Nanobody variants against a barstar domain-containing protein from Hymenobacter

Target sequence: MALDVYWKNYQTASKLGSIEIDTPLENLLYDFGQQVGFPVDPYGSTRLYPTQWERLIVMADSSGFPTQQLRHIQAAIPADQPQGILILEGD

Starting nanobody sequence: QVQLVESGGGLVQAGGSLRLSCAASGYIDSVLAYGWFRQAPGKEREGVAAMFSDSPNPLYADSVKGRFTISRDKGKNTVYLQMDSLKPEDTATYYCAAYLLDSAGRLYYQWGQGTQVTVSS

Folding the sequences together gives this model.
Amino acid sequence: MALDVYWKNYQTASKLGSIEIDTPLENLLYDFGQQVGFPVDPYGSTRLYPTQWERLIVMADSSGFPTQQLRHIQAAIPADQPQGILILEGD
Amino acid sequence: QVQLVESGGGLVQAGGSLRLSCAASGYIDSVLAYGWFRQAPGKEREGVAAMFSDSPNPLYADSVKGRFTISRDKGKNTVYLQMDSLKPEDTATYYCAAYLLDSAGRLYYQWGQGTQVTVSS
């Protein structure tokens, strides 16, 4: 099972990458949801701002969750189009 | 700029406790989160605990959950790491970190100089 991450702005949508859904990721996303005040269902759909993705990276880094794929996804955000969102799609 | 100064490290026997302090100064209003990292000789620096400025919910690495507690005294601009039930594998240099955003909104870290914790068996 994978959590797919897309970039969407007013005119385009593209896939940034995917993360395997496992217990460590579920725990990370649960903790994230508690901090930001809305749940992140790894089997559903969630919208995040780029600054919230940065927060997720900080949370992962600080709790020993591997950050390589999270940082890869962040690096794939188009540098010349900062006015978009990340869409997280489970299944 | 943010300056971070750690203190409270030392030599302690296994099962003992230490409390690390991190005094923050400078433009601290922009700090997103504070964290503790550690680095043992020959190993990569690893995250231990963090606390976001806008959340009461601290974060911990699995290896320290139930043993370490991060806390913050907002009035003193100081972050603490209470370390209980210490083990020899906790031996490392411990670093305080501040998570910040630059003018482009990109995340970066400011680091302290570190404080040594040595746990003898």

The site was a mostly helical face of the target, including Glu54, Arg55, Val58, Met59, Asp61 and Ser62, with Gln35 and the stretch from Arg71 to Ala79 nearby. Residues are numbered sequentially along each chain, without an antibody numbering scheme. All structures and outcomes here were computed, and none was measured in an experiment. Every mutation was made in the nanobody, on the best design so far, called the parent sequence.

1. Tyrosine 99 to aspartate changed a CDR3 residue that lay against target Val58 and hydrogen-bonded to target Ser62. Against the parent sequence, it likely lost on binding by a wide margin. No reliable pose emerged. Removing the ring and placing a negative charge near a hydrophobic side chain may both have been costly.

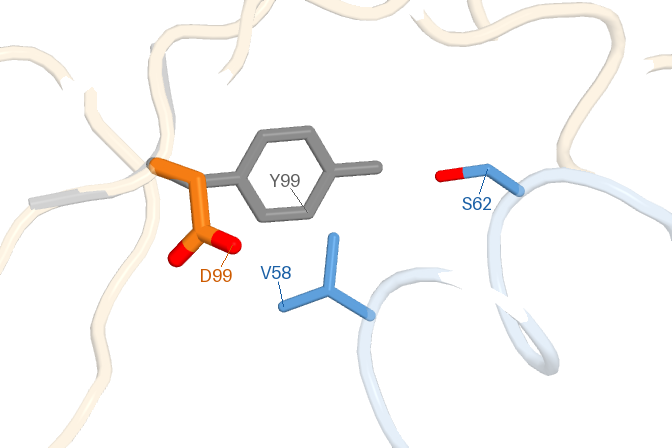
Tyrosine 99 to aspartate, overlaid on the parent pose near target Val58 and Ser62, with the old side chain gray, the new one orange and target residues blue. The close-ups each come from a single predicted structure, whose polar contacts are dashed; a bond that most other predictions lack is treated as absent in the text.

2. Alanine 50 to serine in CDR2 came with tyrosine 109 to arginine in CDR3. Ala50 had grazed target Ser62, and Tyr109 had hydrogen-bonded to target Asp61. The variant won decisively on predicted affinity and became the parent sequence. Ser50 hydrogen-bonded to target Ser62, while Arg109 lay against target Asp61 in a salt bridge. Binder Tyr99 moved its hydrogen bond from Ser62 to Asp61 on the target. Better pairing of polar groups probably helped, though neither mutation was tested alone.

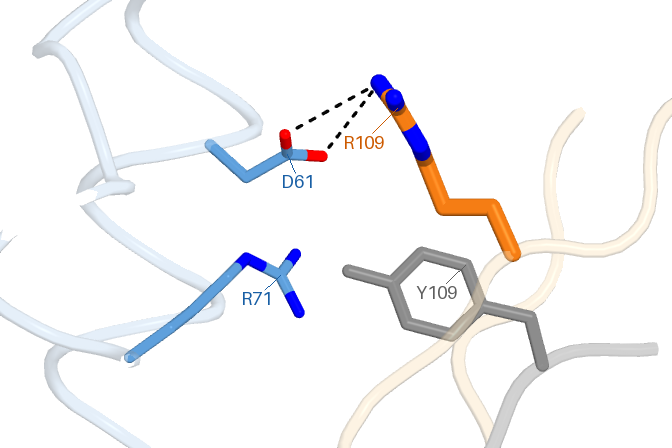
Tyrosine 109 to arginine, with target Asp61 and Arg71.

3. Aspartate 54 to tyrosine replaced the CDR2 residue salt-bridged to target Arg55. In the prediction, it seemed to hurt binding badly. Tyr54 only brushed that arginine, and binder Phe52 and Ser55 lost contact with target Gln35. Binder Arg109 also came close to the like charge of target Arg71. A neutral ring evidently could not stand in for the carboxylate.

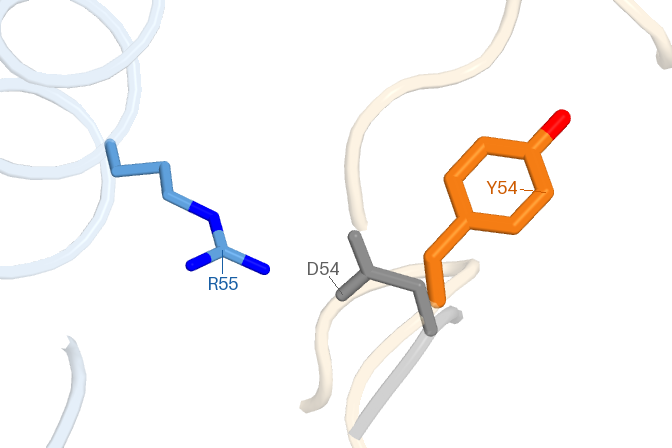
Aspartate 54 to tyrosine, with target Arg55.

4. Serine 53 to alanine altered a CDR2 position with no lasting target contact. Afterward, the binder showed a gain in predicted affinity, and the mutation was carried forward. Ala53 made no lasting contact either, so the contacts did not explain the gain. An effect on the shape of the loop was possible.

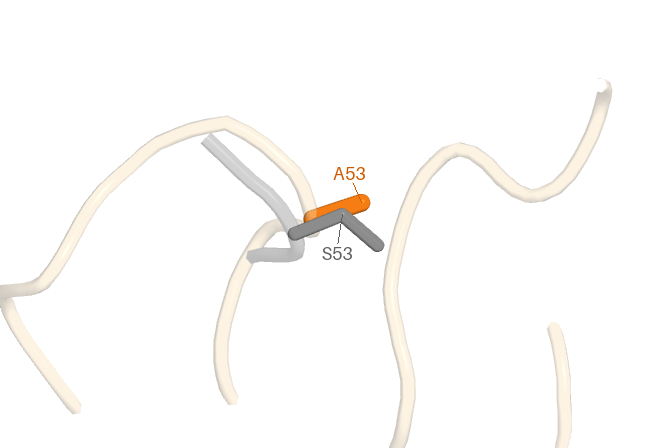
Serine 53 to alanine, with no target residue near enough to draw.

5. Phenylalanine 52 to leucine was paired with arginine 109 to lysine. Phe52, in CDR2, had rested on target Gln35, Arg55, Val58 and Met59, and Arg109 had packed and paired its charge with target Asp61. Against the parent sequence, the pair likely lost on binding. Leu52 reached only Arg55 and Val58 of the target, and Lys109 kept the salt bridge without the packing. Reduced surface contact at either position could have been responsible.

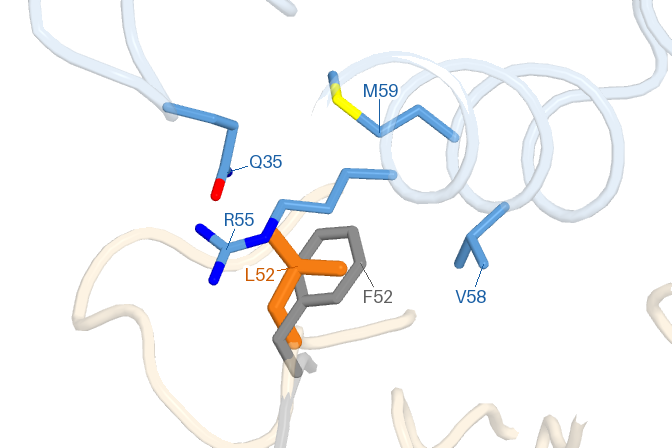
Phenylalanine 52 to leucine, with target Gln35, Arg55, Val58 and Met59.

6. Tyrosine 99 to asparagine and arginine 106 to methionine both fell in CDR3. Tyr99 had covered target Val58 and Asp61 and hydrogen-bonded to the latter, whereas Arg106 had just skimmed target Gln74. The variant lost heavily on computed affinity, and its pose was uncertain. As in variant 1, a short polar side chain had replaced the ring at 99, suggesting that the ring mattered, although Met106 may have contributed.

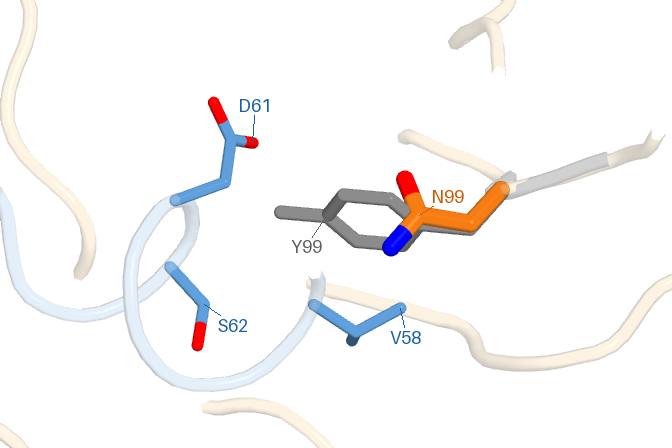
Tyrosine 99 to asparagine, overlaid on the parent pose near target Val58, Asp61 and Ser62.

7. Arginine 109 to glycine removed the side chain that lay against target Asp61 and formed a salt bridge with it. This was predicted to hurt binding severely. Gly109 made no steady contact, and although binder framework Phe37 settled against that aspartate, it apparently could not compensate. The position seemed to need a side chain able to reach the carboxylate.

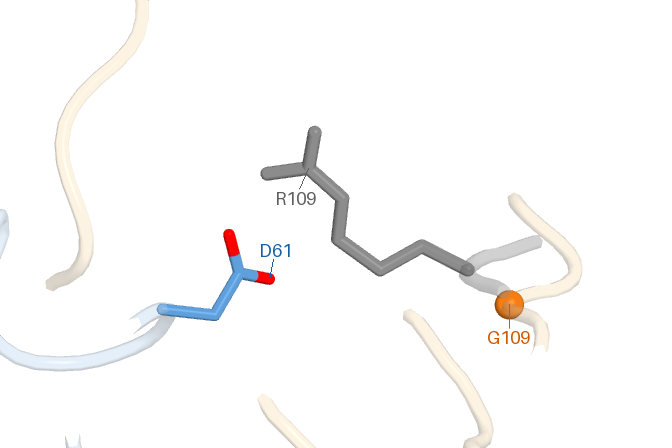
Arginine 109 to glycine, with target Asp61.

8. Alanine 104 to valine enlarged a CDR3 residue that had no consistent contact with the target. The binder remained about level with the parent sequence in predicted affinity, and the mutation was not kept. Val104 also stayed clear of the target, which probably explained the tie.

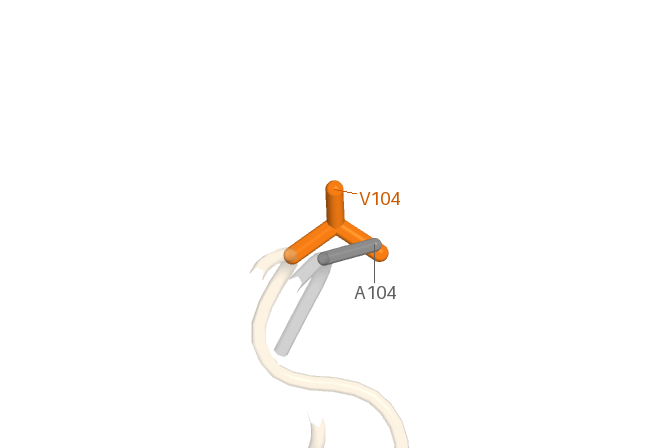
Alanine 104 to valine, with no target residue within drawing range.

9. Alanine 104 to valine was tried again, now with arginine 109 to tyrosine. Ala104 had been away from the target, and Arg109 had been salt-bridged to target Asp61. The combination likely won on binding and became the parent sequence. Val104 only grazed target Ala79, while Tyr109 hydrogen-bonded to target Asp61 and lay against both it and target Arg71. Binder Ala33 and Phe37 picked up contacts with target Val58 and Asp61, respectively, and binder Phe52 drew away from target Gln35 and Met59.

Since Val104 alone had tied, the tyrosine probably drove the gain, perhaps by engaging the aspartate without putting a positive charge beside target Arg71. This return to the starting residue also hinted that Ser50 had mattered in variant 2.

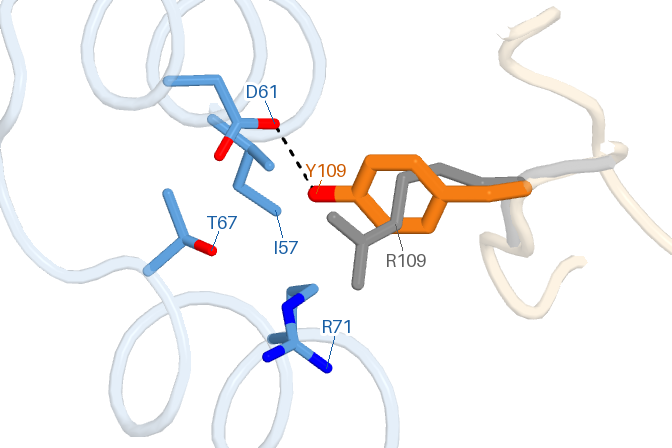
Arginine 109 to tyrosine, with the old binder overlaid on the new pose near target Ile57, Asp61, Thr67 and Arg71.

10. Leucine 101 to tryptophan accompanied tyrosine 109 to phenylalanine. Leu101, in CDR3, had leaned on target Glu54, and Tyr109 had contacted target Asp61 and Arg71. The variant lost by a large margin on predicted affinity and had no dependable pose. Phenylalanine lacked the hydroxyl that had bonded to the aspartate, and tryptophan may have been too bulky, but their effects could not be separated.

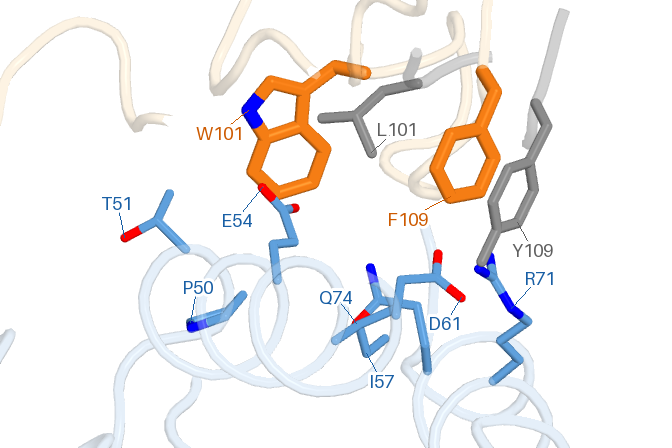
Tyrosine 109 to phenylalanine and leucine 101 to tryptophan, with target residues including Glu54, Ile57, Asp61 and Arg71.

11. Alanine 33 to valine in CDR1 was combined with leucine 59 to arginine in CDR2. Ala33 had sat against target Val58, and Leu59 against target Met59. Together they seemed to hurt modelled binding greatly, and the complex could not be placed with confidence. Valine may have crowded a close fit, or arginine may have spoiled a hydrophobic contact.

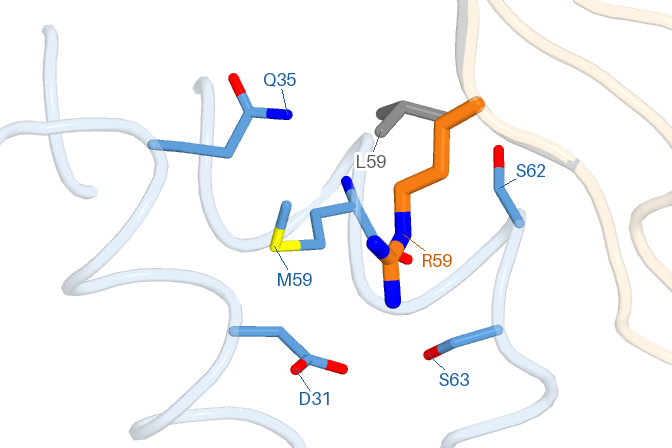
Leucine 59 to arginine, overlaid on the parent pose near target Asp31, Gln35, Met59, Ser62 and Ser63.

12. Serine 50 to aspartate came with arginine 106 to lysine. Ser50 had hydrogen-bonded to target Ser62. Arg106 by now rested on target Ala75 and hydrogen-bonded to the target backbone at Ala75 and Ile77. The binder showed a steep loss in expected affinity, with no trustworthy pose. Aspartate may have buried a charge, and lysine probably could not span backbone carbonyls as arginine's broad guanidinium group can.

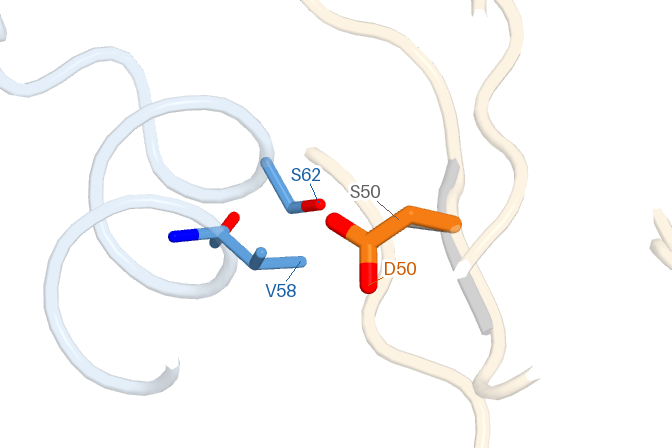
Serine 50 to aspartate, overlaid on the parent pose near target Val58 and Ser62.

13. Leucine 59 to valine was paired with leucine 107 to threonine. Leu59 had touched target Met59, while Leu107, in CDR3, had packed against target Ile57 and made a backbone hydrogen bond to target Gln74. Against the parent sequence, the pair likely lost a great deal on binding. Val59 kept its contact, but Thr107 hydrogen-bonded to target Glu54 and Arg71 instead. Binder Gly105 and Arg106 lost their bonds to target Gln74 and Ala75, respectively. The new polar contacts apparently did not repay the lost hydrophobic packing and loop contacts, though Val59 may have shared the cost.

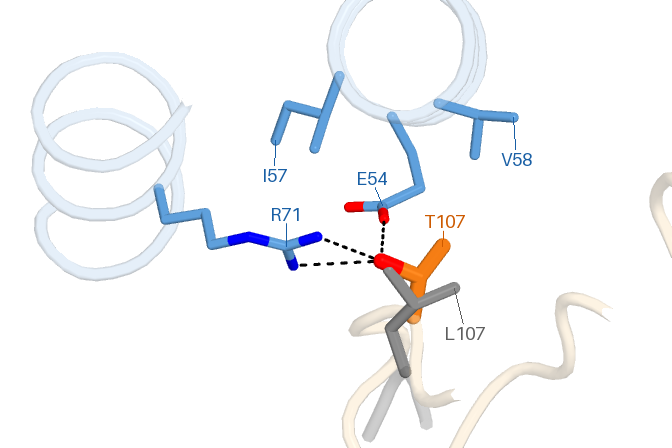
Leucine 107 to threonine, with the old binder overlaid on the new pose near target Glu54, Ile57, Val58 and Arg71.

14. Leucine 59 to isoleucine accompanied glycine 105 to arginine. Leu59 had lain on target Met59, and the backbone of Gly105, in CDR3, had hydrogen-bonded to target Gln74. The variant lost on predicted affinity. Ile59 touched target Met59 and Ser62, and Arg105 kept the backbone bond while adding a salt bridge to target Glu54. These contacts did not account for the loss. The loop may have needed glycine's flexibility, or isoleucine's branching may have fitted poorly.

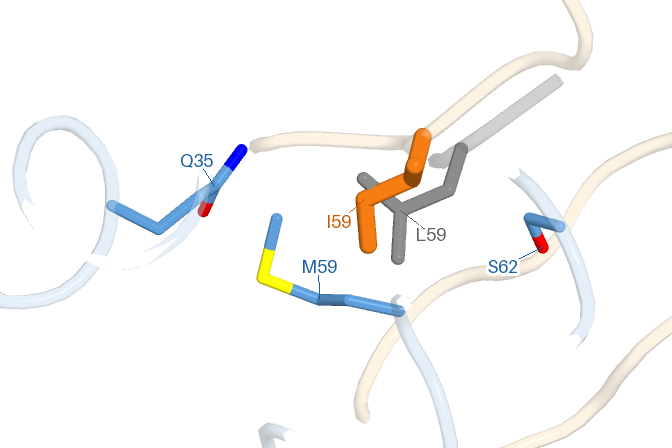
Leucine 59 to isoleucine, with target Gln35, Met59 and Ser62.

15. Phenylalanine 52 to tyrosine and aspartate 54 to glutamate each lengthened a CDR2 side chain. Phe52 had rested on target Arg55 and Val58, and Asp54 had been salt-bridged to that arginine. The prediction indicated serious harm to binding and gave no convincing pose. Both mutations were conservative, which suggested little tolerance for the added hydroxyl, the longer acid, or both.

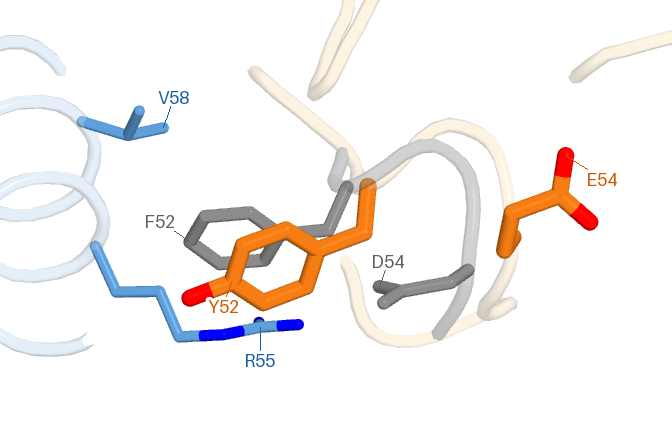
Phenylalanine 52 to tyrosine and aspartate 54 to glutamate, overlaid on the parent pose near target Arg55 and Val58.

16. Phenylalanine 52 to tryptophan came with arginine 106 to tyrosine. Phe52 had contacted target Arg55 and Val58, and Arg106 had bonded to the target backbone at Ala75 and Ile77. The binder fell far below the parent sequence in computed affinity, and its placement was unreliable. The larger ring may not have fitted at 52, and tyrosine was unlikely to reproduce arginine's hydrogen bonds.

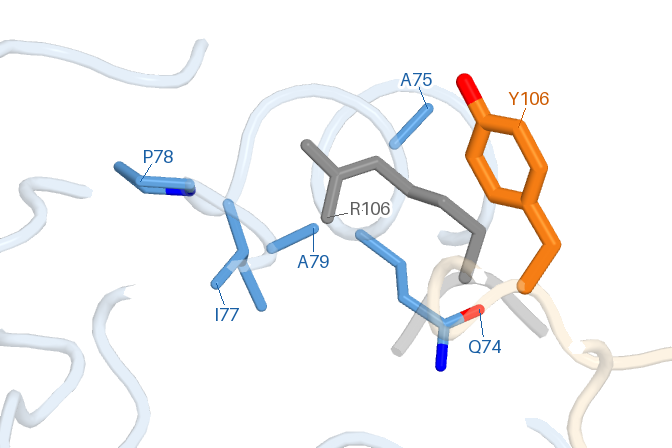
Arginine 106 to tyrosine, with target Gln74, Ala75, Ile77, Pro78 and Ala79.

17. Glycine 105 to proline was combined with leucine 107 to phenylalanine. Both old residues had made backbone hydrogen bonds to target Gln74, and Leu107 had also lain against target Ile57. Against the parent sequence, the variant likely lost heavily on binding, and no well-defined pose was found. Proline, rigid and lacking an amide hydrogen, may have distorted the loop, while phenylalanine may have overfilled the leucine's space.

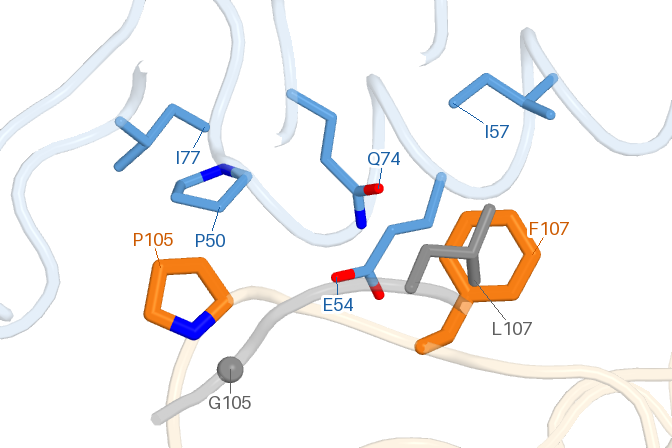
Leucine 107 to phenylalanine and glycine 105 to proline, with target Pro50, Glu54, Ile57, Gln74 and Ile77.

The best design was variant 9, which differed from the start by alanine 50 to serine, serine 53 to alanine and alanine 104 to valine. Its interface was modelled with confidence, and its predicted binding was far better than that of the starting design.

Final nanobody sequence: QVQLVESGGGLVQAGGSLRLSCAASGYIDSVLAYGWFRQAPGKEREGVASMFADSPNPLYADSVKGRFTISRDKGKNTVYLQMDSLKPEDTATYYCAAYLLDSVGRLYYQWGQGTQVTVSS

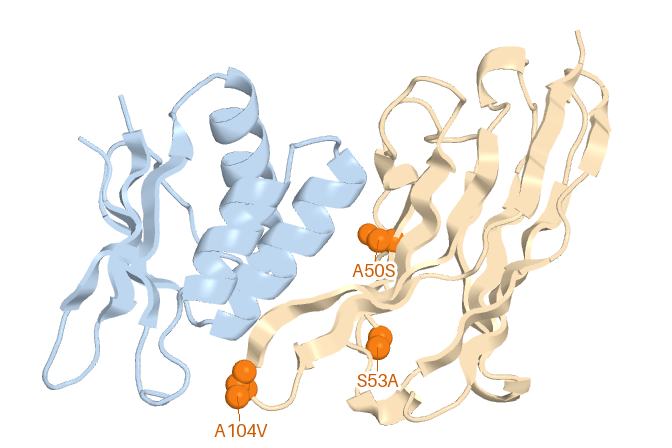
The final complex, with the target pale blue, the binder pale orange and the side chains that differ from the start as orange spheres.

The predictions favored a close hydrophobic fit over target Ile57, Val58 and Met59, supplied by binder Ala33, Phe52, Leu59, Tyr99 and Leu107, with binder Leu101 against target Glu54. Around this patch they favored well-placed polar groups on the binder: aspartate at 54 for target Arg55, serine at 50 for target Ser62, and tyrosine hydroxyls at 99 and 109 for target Asp61. In CDR3, glycine at 105 and arginine at 106 suited the target stretch from Gln74 to Ile77. Alanine at binder position 53 was preferred for reasons the contacts did not reveal.

The predictions argued most directly against a short acid at binder position 99, a neutral ring at 54 and glycine at 109. Variants that resized the hydrophobic side chains or made them polar also fared worse, although paired mutations left the individual causes uncertain. An added salt bridge or hydrogen bond did not by itself ensure better predicted binding.